# Shaping a nanobody against a DUF3168 protein

A lone aspartate supplies the only acidic side chain in a largely nonpolar site on our target, a DUF3168 domain-containing protein from Rhodobacterales. The site spans helices, a short stretch of strand and nearby loops.

Target sequence: MLGIKGYIMSLTAGQQAMIARIINMPGRPNLVLPAGPAADCPRYVVQEAGGAQRTVGLDGHTDSTPEIIVRVETNTKYSVENAELVAALVALFRPGDRFDGVTIIDAPLPRPALPTTRGIYAVPIRIRGQYSF

Starting nanobody: QVQLVESGGGLVQAGGSLRLSCAASGSTSNLLIMGWYRQAPGKQREVVATSWITGLTLYADSVKGRFTISRDNDKNTVDLQMNNLKPEDTADYYCRAFVVTSTGVVKPYWGQGTQVTVSS

The predicted pose of the binder on its target:
Amino acid sequence: MLGIKGYIMSLTAGQQAMIARIINMPGRPNLVLPAGPAADCPRYVVQEAGGAQRTVGLDGHTDSTPEIIVRVETNTKYSVENAELVAALVALFRPGDRFDGVTIIDAPLPRPALPTTRGIYAVPIRIRGQYSF
Amino acid sequence: QVQLVESGGGLVQAGGSLRLSCAASGSTSNLLIMGWYRQAPGKQREVVATSWITGLTLYADSVKGRFTISRDNDKNTVDLQMNNLKPEDTADYYCRAFVVTSTGVVKPYWGQGTQVTVSS
Repeated sequence: MLGIKGYIMSLTAGQQAMIARIINMPGRPNLVLPAGPAADCPRYVVQEAGGAQRTVGLDGHTDSTPEIIVRVETNTKYSVENAELVAALVALFRPGDRFDGVTIIDAPLPRPALPTTRGIYAVPIRIRGQYSF
Repeated sequence: QVQLVESGGGLVQAGGSLRLSCAASGSTSNLLIMGWYRQAPGKQREVVATSWITGLTLYADSVKGRFTISRDNDKNTVDLQMNNLKPEDTADYYCRAFVVTSTGVVKPYWGQGTQVTVSS
């Protein structure tokens, strides 16, 4: 990955809309984009997705099913807090929600917590939508 | 570390226009988003329009078609052209910037605000 600017420029319009929605979420924890060591917990960490990424507007392509993965990270002793932050993300992207060309069809999918590393309890959440202009 | 200075607010009659401007200074190398928020008396602060460094612009439904955000990445400025103003647009308008740190953290900054009053 080409660092922060390279990551940002690789985002599709739908991915940007989803990230913008998290950016503006009232009371959200620290939000971290892929680049390096994360901020203090609690935090939402946008994961760099495996596979191809698209450049918005350069070749006219539009990603009609944008997807982001967000890790909800908390200190291990606060696992109840993690569940609440996961629930807040699920509630932010409910089926039927429409924003900035994105429509949420399926509720976000929390995955099993990752192995604890350096006292961090992490739950990845897949957020996927349909995008149209 | 980032300072935001707004200008352009004032009193205008319904149907009129105003242009707000915001200039960012300081540690501006990674300004991800610049935008405008507003807070009317007795109401919660709400997003009005944002401009991503990528060129993506996003608008609140209440202002679509009437307001236009524009951003100059060389000057680190963001302007809000407000046309066909309505009394319900009366609010304090705030510039906001989101900067991405070297560790990927998205940090917000606020300007001091500028008052817009739309008389009927």

Every structure here is predicted, and every effect on binding is computed from the modelled interface rather than measured. Residues are numbered sequentially along each chain, not by an antibody scheme.

In the starting model, the nanobody's binding loops CDR1 and CDR2 lie mainly against the target's helices, while CDR3 follows the strand. Each candidate adds a mutation to the parent, meaning the best nanobody so far.

## 1. Position 101 in CDR3

What does p.Thr101Ser do?

Prediction: The mutation is damaging. Thr101 only grazes target Ile4, yet removing its methyl group leaves no reliably placed complex. So light a contact does not explain the result.

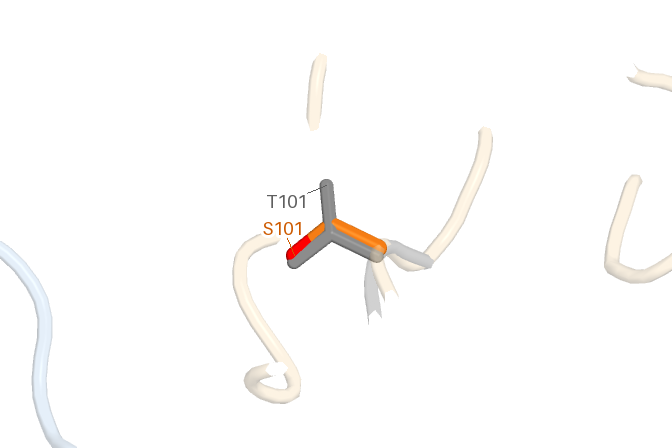
The p.Thr101Ser site has no target residue near enough to draw; close-ups show the old side chain in gray, the new in orange and target residues in blue. Each close-up shows one of several predicted models, with close polar atoms joined by dashes; only those that persist from model to model count as bonds in the text.

## 2. Position 104 in CDR3

How does p.Gly104Tyr fare?

Prediction: This candidate is inferior by the score. Gly104 forms a backbone hydrogen bond with target Leu33. With tyrosine the binding mode is uncertain, so we cannot say where the ring goes or whether that bond survives.

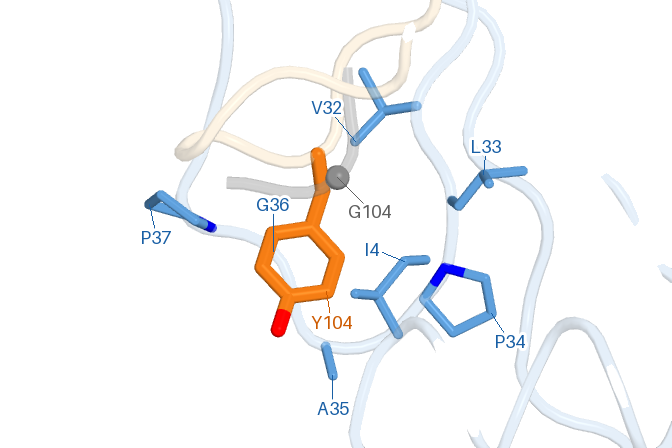
The p.Gly104Tyr site with target Ile4 and Val32 through Pro37.

## 3. Position 52 in CDR2

What follows from p.Trp52Met?

Prediction: Predicted affinity is lower. Trp52 rests on the target's helical residues Gln16, Ile19 and Ala20, while the methionine variant finds no convincing placement. A thin, flexible chain probably cannot replace the broad indole ring.

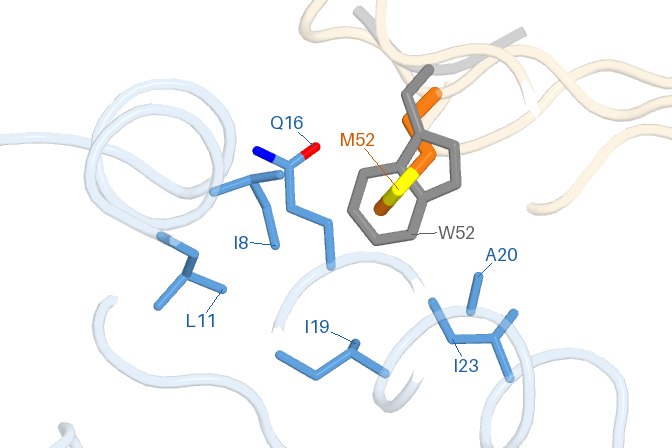
The p.Trp52Met site with target Gln16, Ile19, Ala20 and Ile23.

## 4. Position 58 in CDR2

How does p.Leu58Met compare with the parent?

Prediction: It is tolerated, with no real gain, and is not kept. Leu58 touches target Asp100; methionine does too, and also reaches Ala17 and Ala20. Elsewhere, binder Ile33 meets target Ile23, and target Ile8 trades contact with binder Thr54 for Trp52. More contact does not automatically make a better design.

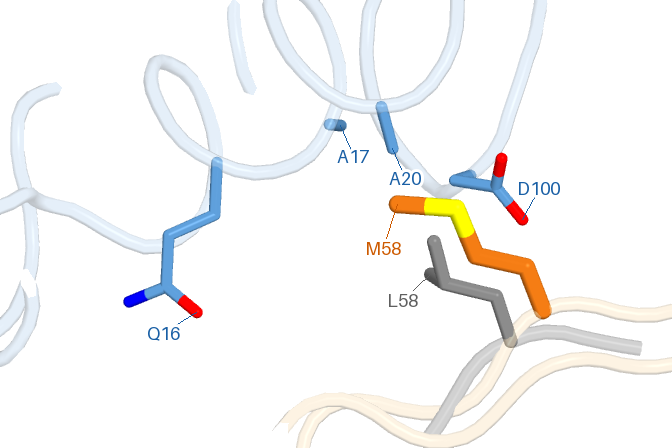
The p.Leu58Met site with target Ala17, Ala20 and Asp100.

## 5. Position 56 in CDR2

What is the effect of p.Leu56Pro?

Prediction: The predicted effect is negative. Leu56 lies against target Gln16, but the proline variant cannot be positioned with confidence. Proline restricts the backbone and lacks an amide hydrogen, which may distort CDR2.

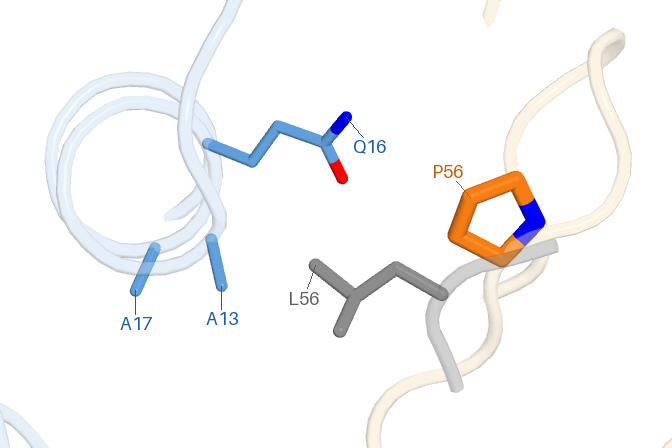
The p.Leu56Pro site with target Ala13, Gln16 and Ala17.

## 6. Position 104 in CDR3

What does p.Gly104Ile do?

Prediction: It is damaging. The parent's backbone pairing with target Leu33 gives way to an uncertain complex. Isoleucine branches close to the backbone and may restrict the loop in this parent.

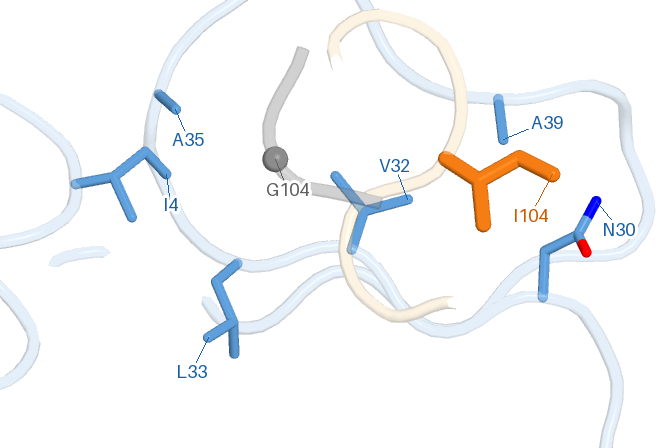
The p.Gly104Ile variant laid onto the parent's pose, with target Val32, Leu33 and Ala35.

## 7. Position 104 in CDR3

How does p.Gly104Met fare?

Prediction: Predicted affinity is lower, so the starting nanobody remains the parent. No dependable model shows what becomes of the bond to target Leu33. Methionine is unbranched, so branching alone cannot explain the losses here.

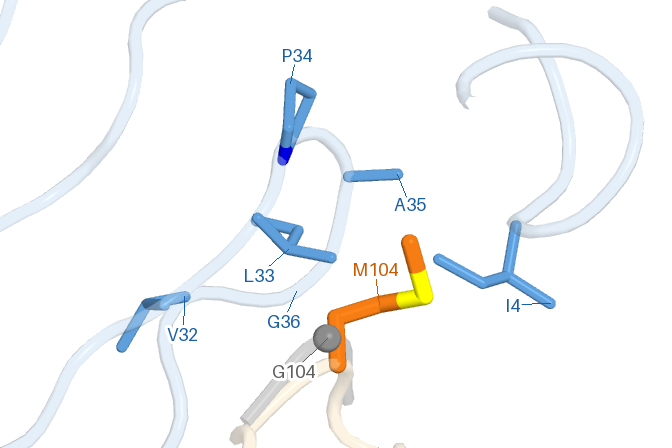
The p.Gly104Met site with target Ile4 and Val32 through Gly36.

## 8. Position 56 in CDR2

What follows from p.Leu56Trp?

Prediction: The mutation is advantageous, and this candidate becomes the parent. Tryptophan retains leucine's contact with target Gln16 and extends to Ala13, Ala17 and Asp100. The small alanine side chains probably leave a shallow helical surface on which a flat ring can settle.

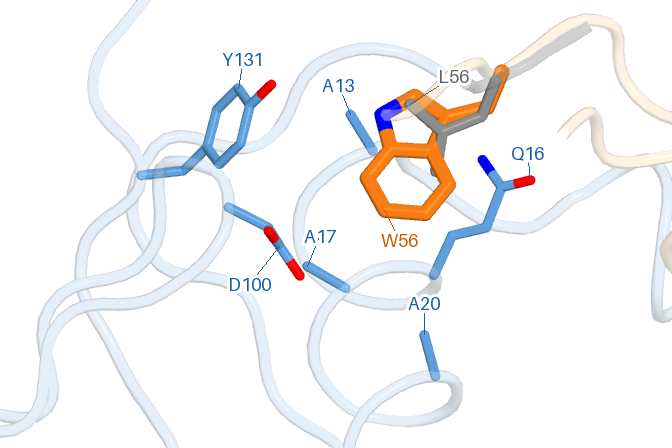
The p.Leu56Trp site with target Ala13, Gln16, Ala17 and Asp100.

## 9. Position 104 in CDR3

What is the effect of p.Gly104Arg on this parent?

Prediction: The predicted effect is strongly negative, and glycine stays. The parent is hydrogen-bonded here to target Leu33, whereas the arginine variant has no trustworthy placement. The contacts do not reveal why.

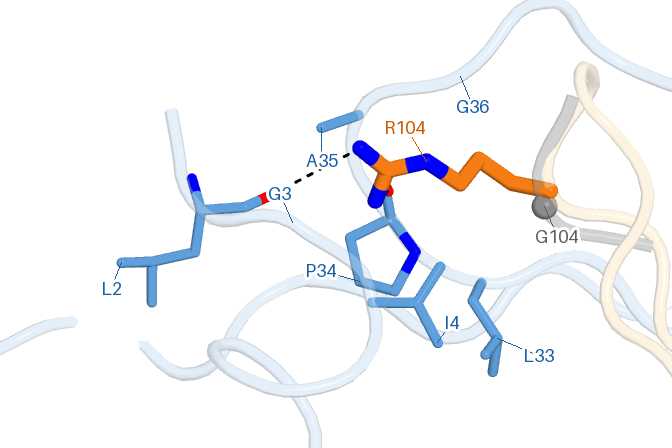
The p.Gly104Arg site with target Ile4 and Leu33 through Gly36.

## 10. Position 52 in CDR2

How does p.Trp52Tyr compare with the parent?

Prediction: It is far inferior by the score. In this parent Trp52 covers target Gln16, Ile19, Ala20 and Ile23; with tyrosine, the complex is poorly defined. Together with the methionine result, this suggests that the indole's size and shape matter beyond simply being aromatic or nonpolar.

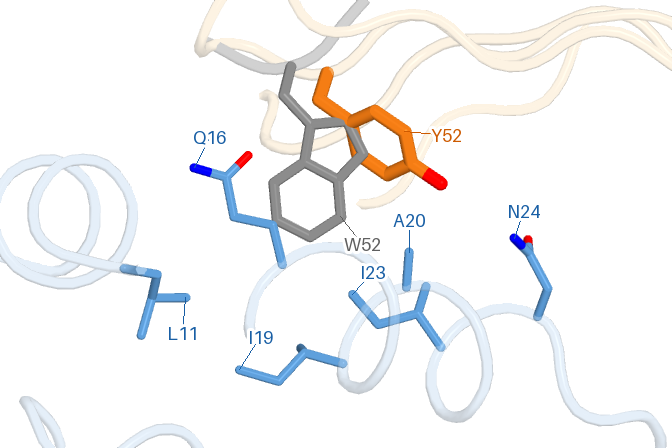
The p.Trp52Tyr site with target Gln16, Ile19, Ala20 and Ile23.

## 11. Position 58 in CDR2

What does p.Leu58Gln do?

Prediction: Predicted affinity is higher, and Gln58 joins Trp56 in the parent. Leucine merely leans on target Asp100, while glutamine also forms a hydrogen bond to it. Binder Trp56 additionally reaches target Ala20. An amide can donate a hydrogen bond to a carboxylate, which plausibly explains why glutamine helps where methionine does not.

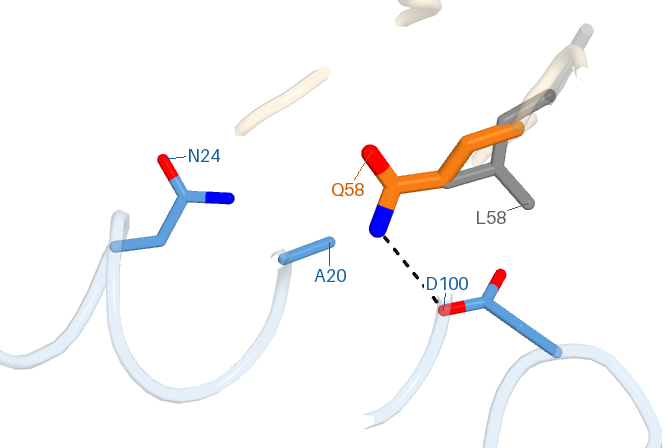
The p.Leu58Gln site with target Ala20, Asn24 and Asp100.

## 12. Position 98 in CDR3

How does p.Phe98Gly fare?

Prediction: It is severely damaging. Phe98 presses against target Ile23, and without the ring no credible binding mode emerges. Lost hydrophobic contact and a looser backbone at the base of CDR3 may both contribute.

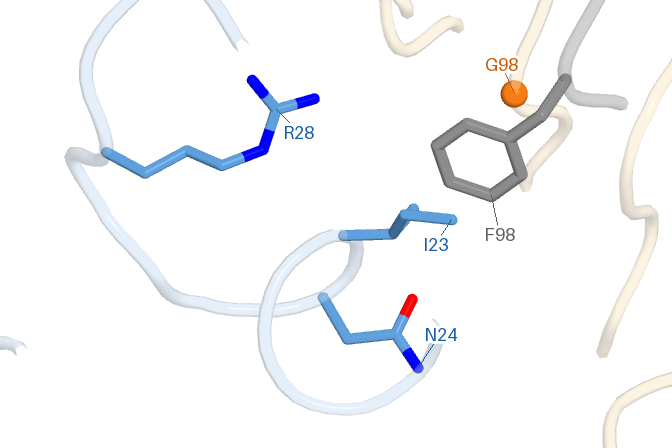
The p.Phe98Gly site with target Ile23, Asn24 and Arg28.

## 13. Position 30 in CDR1

What follows from p.Asn30Thr?

Prediction: The predicted effect is neutral, and the parent stands. Binder Asn30 brushes target Lys5, while threonine brushes both Lys5 and Ile8. These contacts are probably too faint to matter.

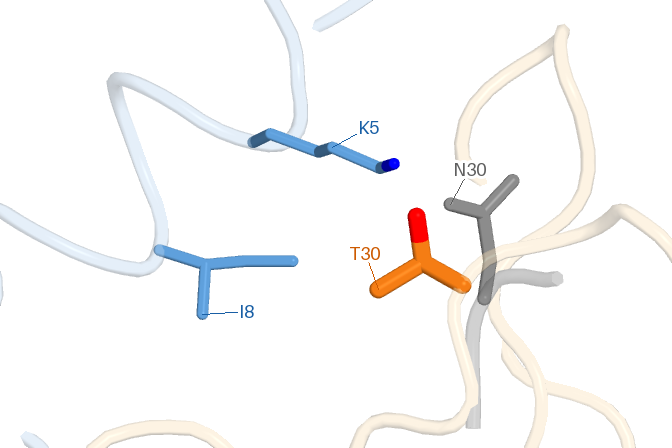
The p.Asn30Thr site with target Lys5 and Ile8.

## 14. Position 105 in CDR3

How does p.Val105Ile compare with the parent?

Prediction: It is about level by the score and is not adopted. Both side chains sit against target Ala39, so isoleucine's extra carbon apparently finds nothing useful to cover.

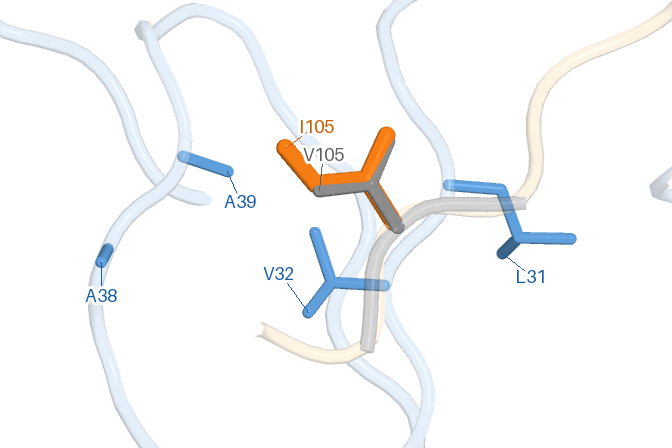
The p.Val105Ile site with target Leu31, Val32, Ala38 and Ala39.

## 15. Position 54 in CDR2

What does p.Thr54Ala do?

Prediction: Predicted affinity is much lower. Thr54 nestles among target Ile8, Met9 and Gln16 and hydrogen-bonds to Gln16; the alanine variant cannot be reliably placed. Threonine's methyl and hydroxyl seem suited to this mixed patch, but alanine removes both, so their contributions cannot be separated.

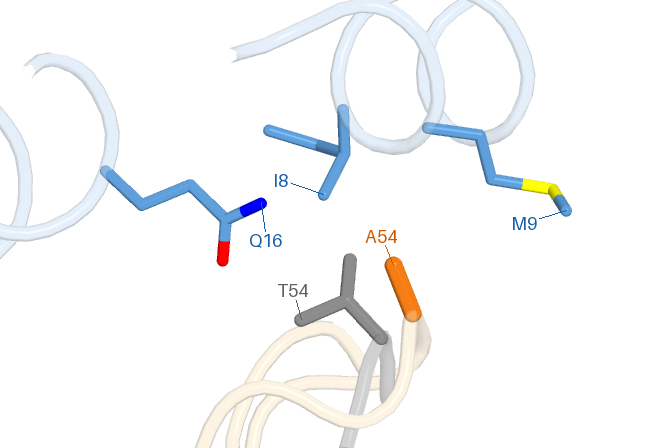
The p.Thr54Ala site with target Ile8, Met9 and Gln16.

## 16. Position 104 in CDR3

What is the effect of p.Gly104Arg on this parent?

Prediction: The predicted effect is positive, and Arg104 is carried forward. It preserves glycine's backbone bond to target Leu33 and lies along Leu33, Ala35 and Gly36. Binder Val105 also gains contact with target Asn30. No salt bridge appears, so packing by the long side chain is a likelier benefit than charge.

The same mutation is strongly damaging in candidate 9, whose parent differs only in having Leu58. Perhaps Gln58 steadies the complex enough to accommodate arginine, or perhaps the prediction is unusually sensitive here. The contacts do not settle this.

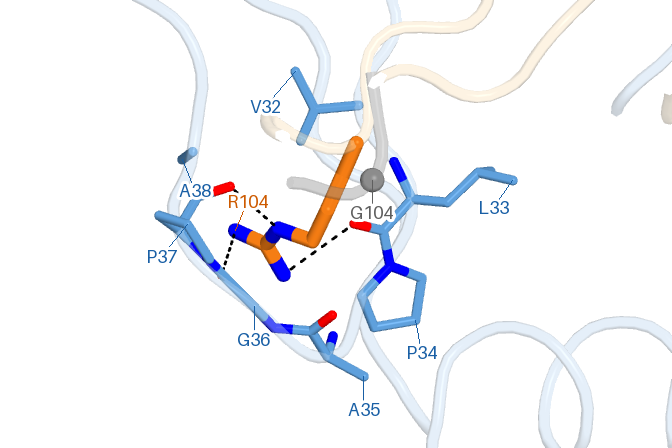
The p.Gly104Arg site with target Val32 through Ala38.

## 17. Position 102 in CDR3

How does p.Ser102Glu fare?

Prediction: It is tolerated but brings no advantage, so serine stays. Either residue only skims target Pro37, and the added negative charge seems to have no partner.

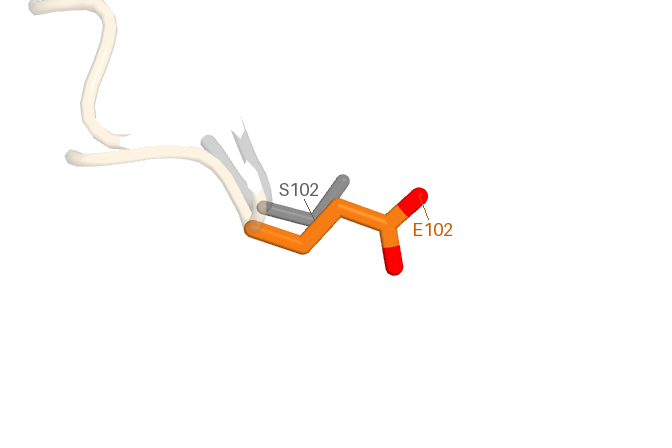
The p.Ser102Glu site, with no target residue near enough to draw.

## 18. Position 104 in CDR3

What follows from p.Arg104Gln?

Prediction: Predicted affinity is about the same, and arginine is retained. Glutamine keeps the backbone bond to target Leu33 and the packing against Leu33 and Gly36, exchanging Ala35 for Ile4. This supports the inference that positive charge is dispensable here.

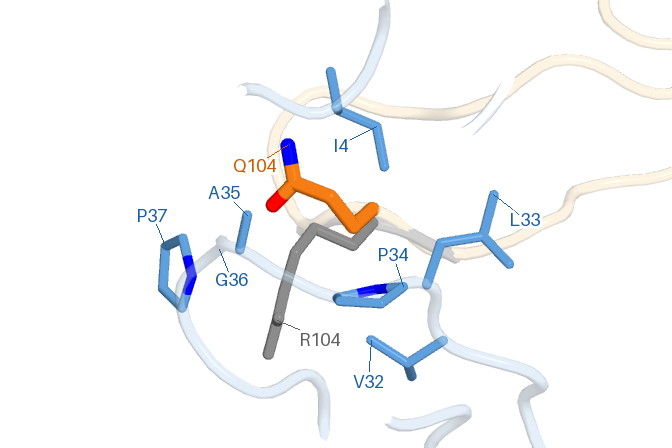
The p.Arg104Gln site with target Ile4 and Val32 through Pro37.

## The resulting design

The best design is candidate 16, p.Leu56Trp + p.Leu58Gln + p.Gly104Arg. It is far superior to the starting nanobody by the score, and its interface is predicted with confidence.

Final nanobody: QVQLVESGGGLVQAGGSLRLSCAASGSTSNLLIMGWYRQAPGKQREVVATSWITGWTQYADSVKGRFTISRDNDKNTVDLQMNNLKPEDTADYYCRAFVVTSTRVVKPYWGQGTQVTVSS

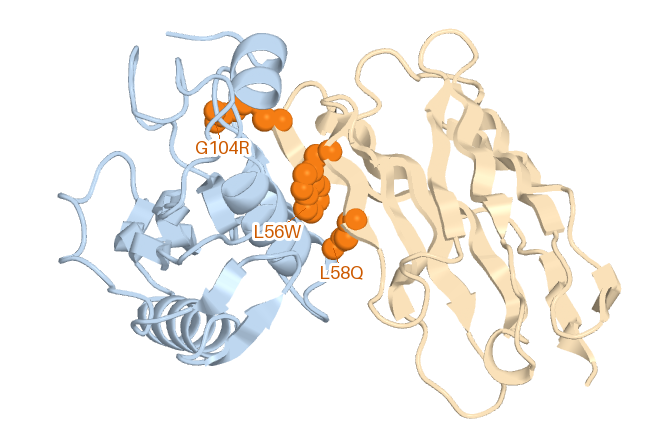
The whole final complex, with the target pale blue, the binder pale orange and the side chains that differ from the start as orange spheres.

## What this target wants from a binder

On the target's helices, the predictions favor broad aromatic side chains: binder Trp52 over Gln16, Ile19, Ala20 and Ile23, Trp56 over the alanine-rich patch, and Phe98 against Ile23. They also favor well-placed hydrogen-bonding groups, with binder Thr54 meeting target Gln16 and binder Gln58 meeting the lone aspartate, Asp100.

Along the strand, the favored model pairs the backbones of binder residues 104 and 106 with target Leu33 and Leu31, respectively. With Trp56 and Gln58 in place, a long polar side chain at 104, arginine or glutamine, suits the adjoining target loop. Every replacement tried there on earlier parents is damaging, so this preference needs rechecking in any new background.

The predictions argue against replacing binder Trp52, trimming Thr54 or Phe98, putting proline at 56 or putting serine at 101. The mutations tried at binder positions 30, 102 and 105 make little difference.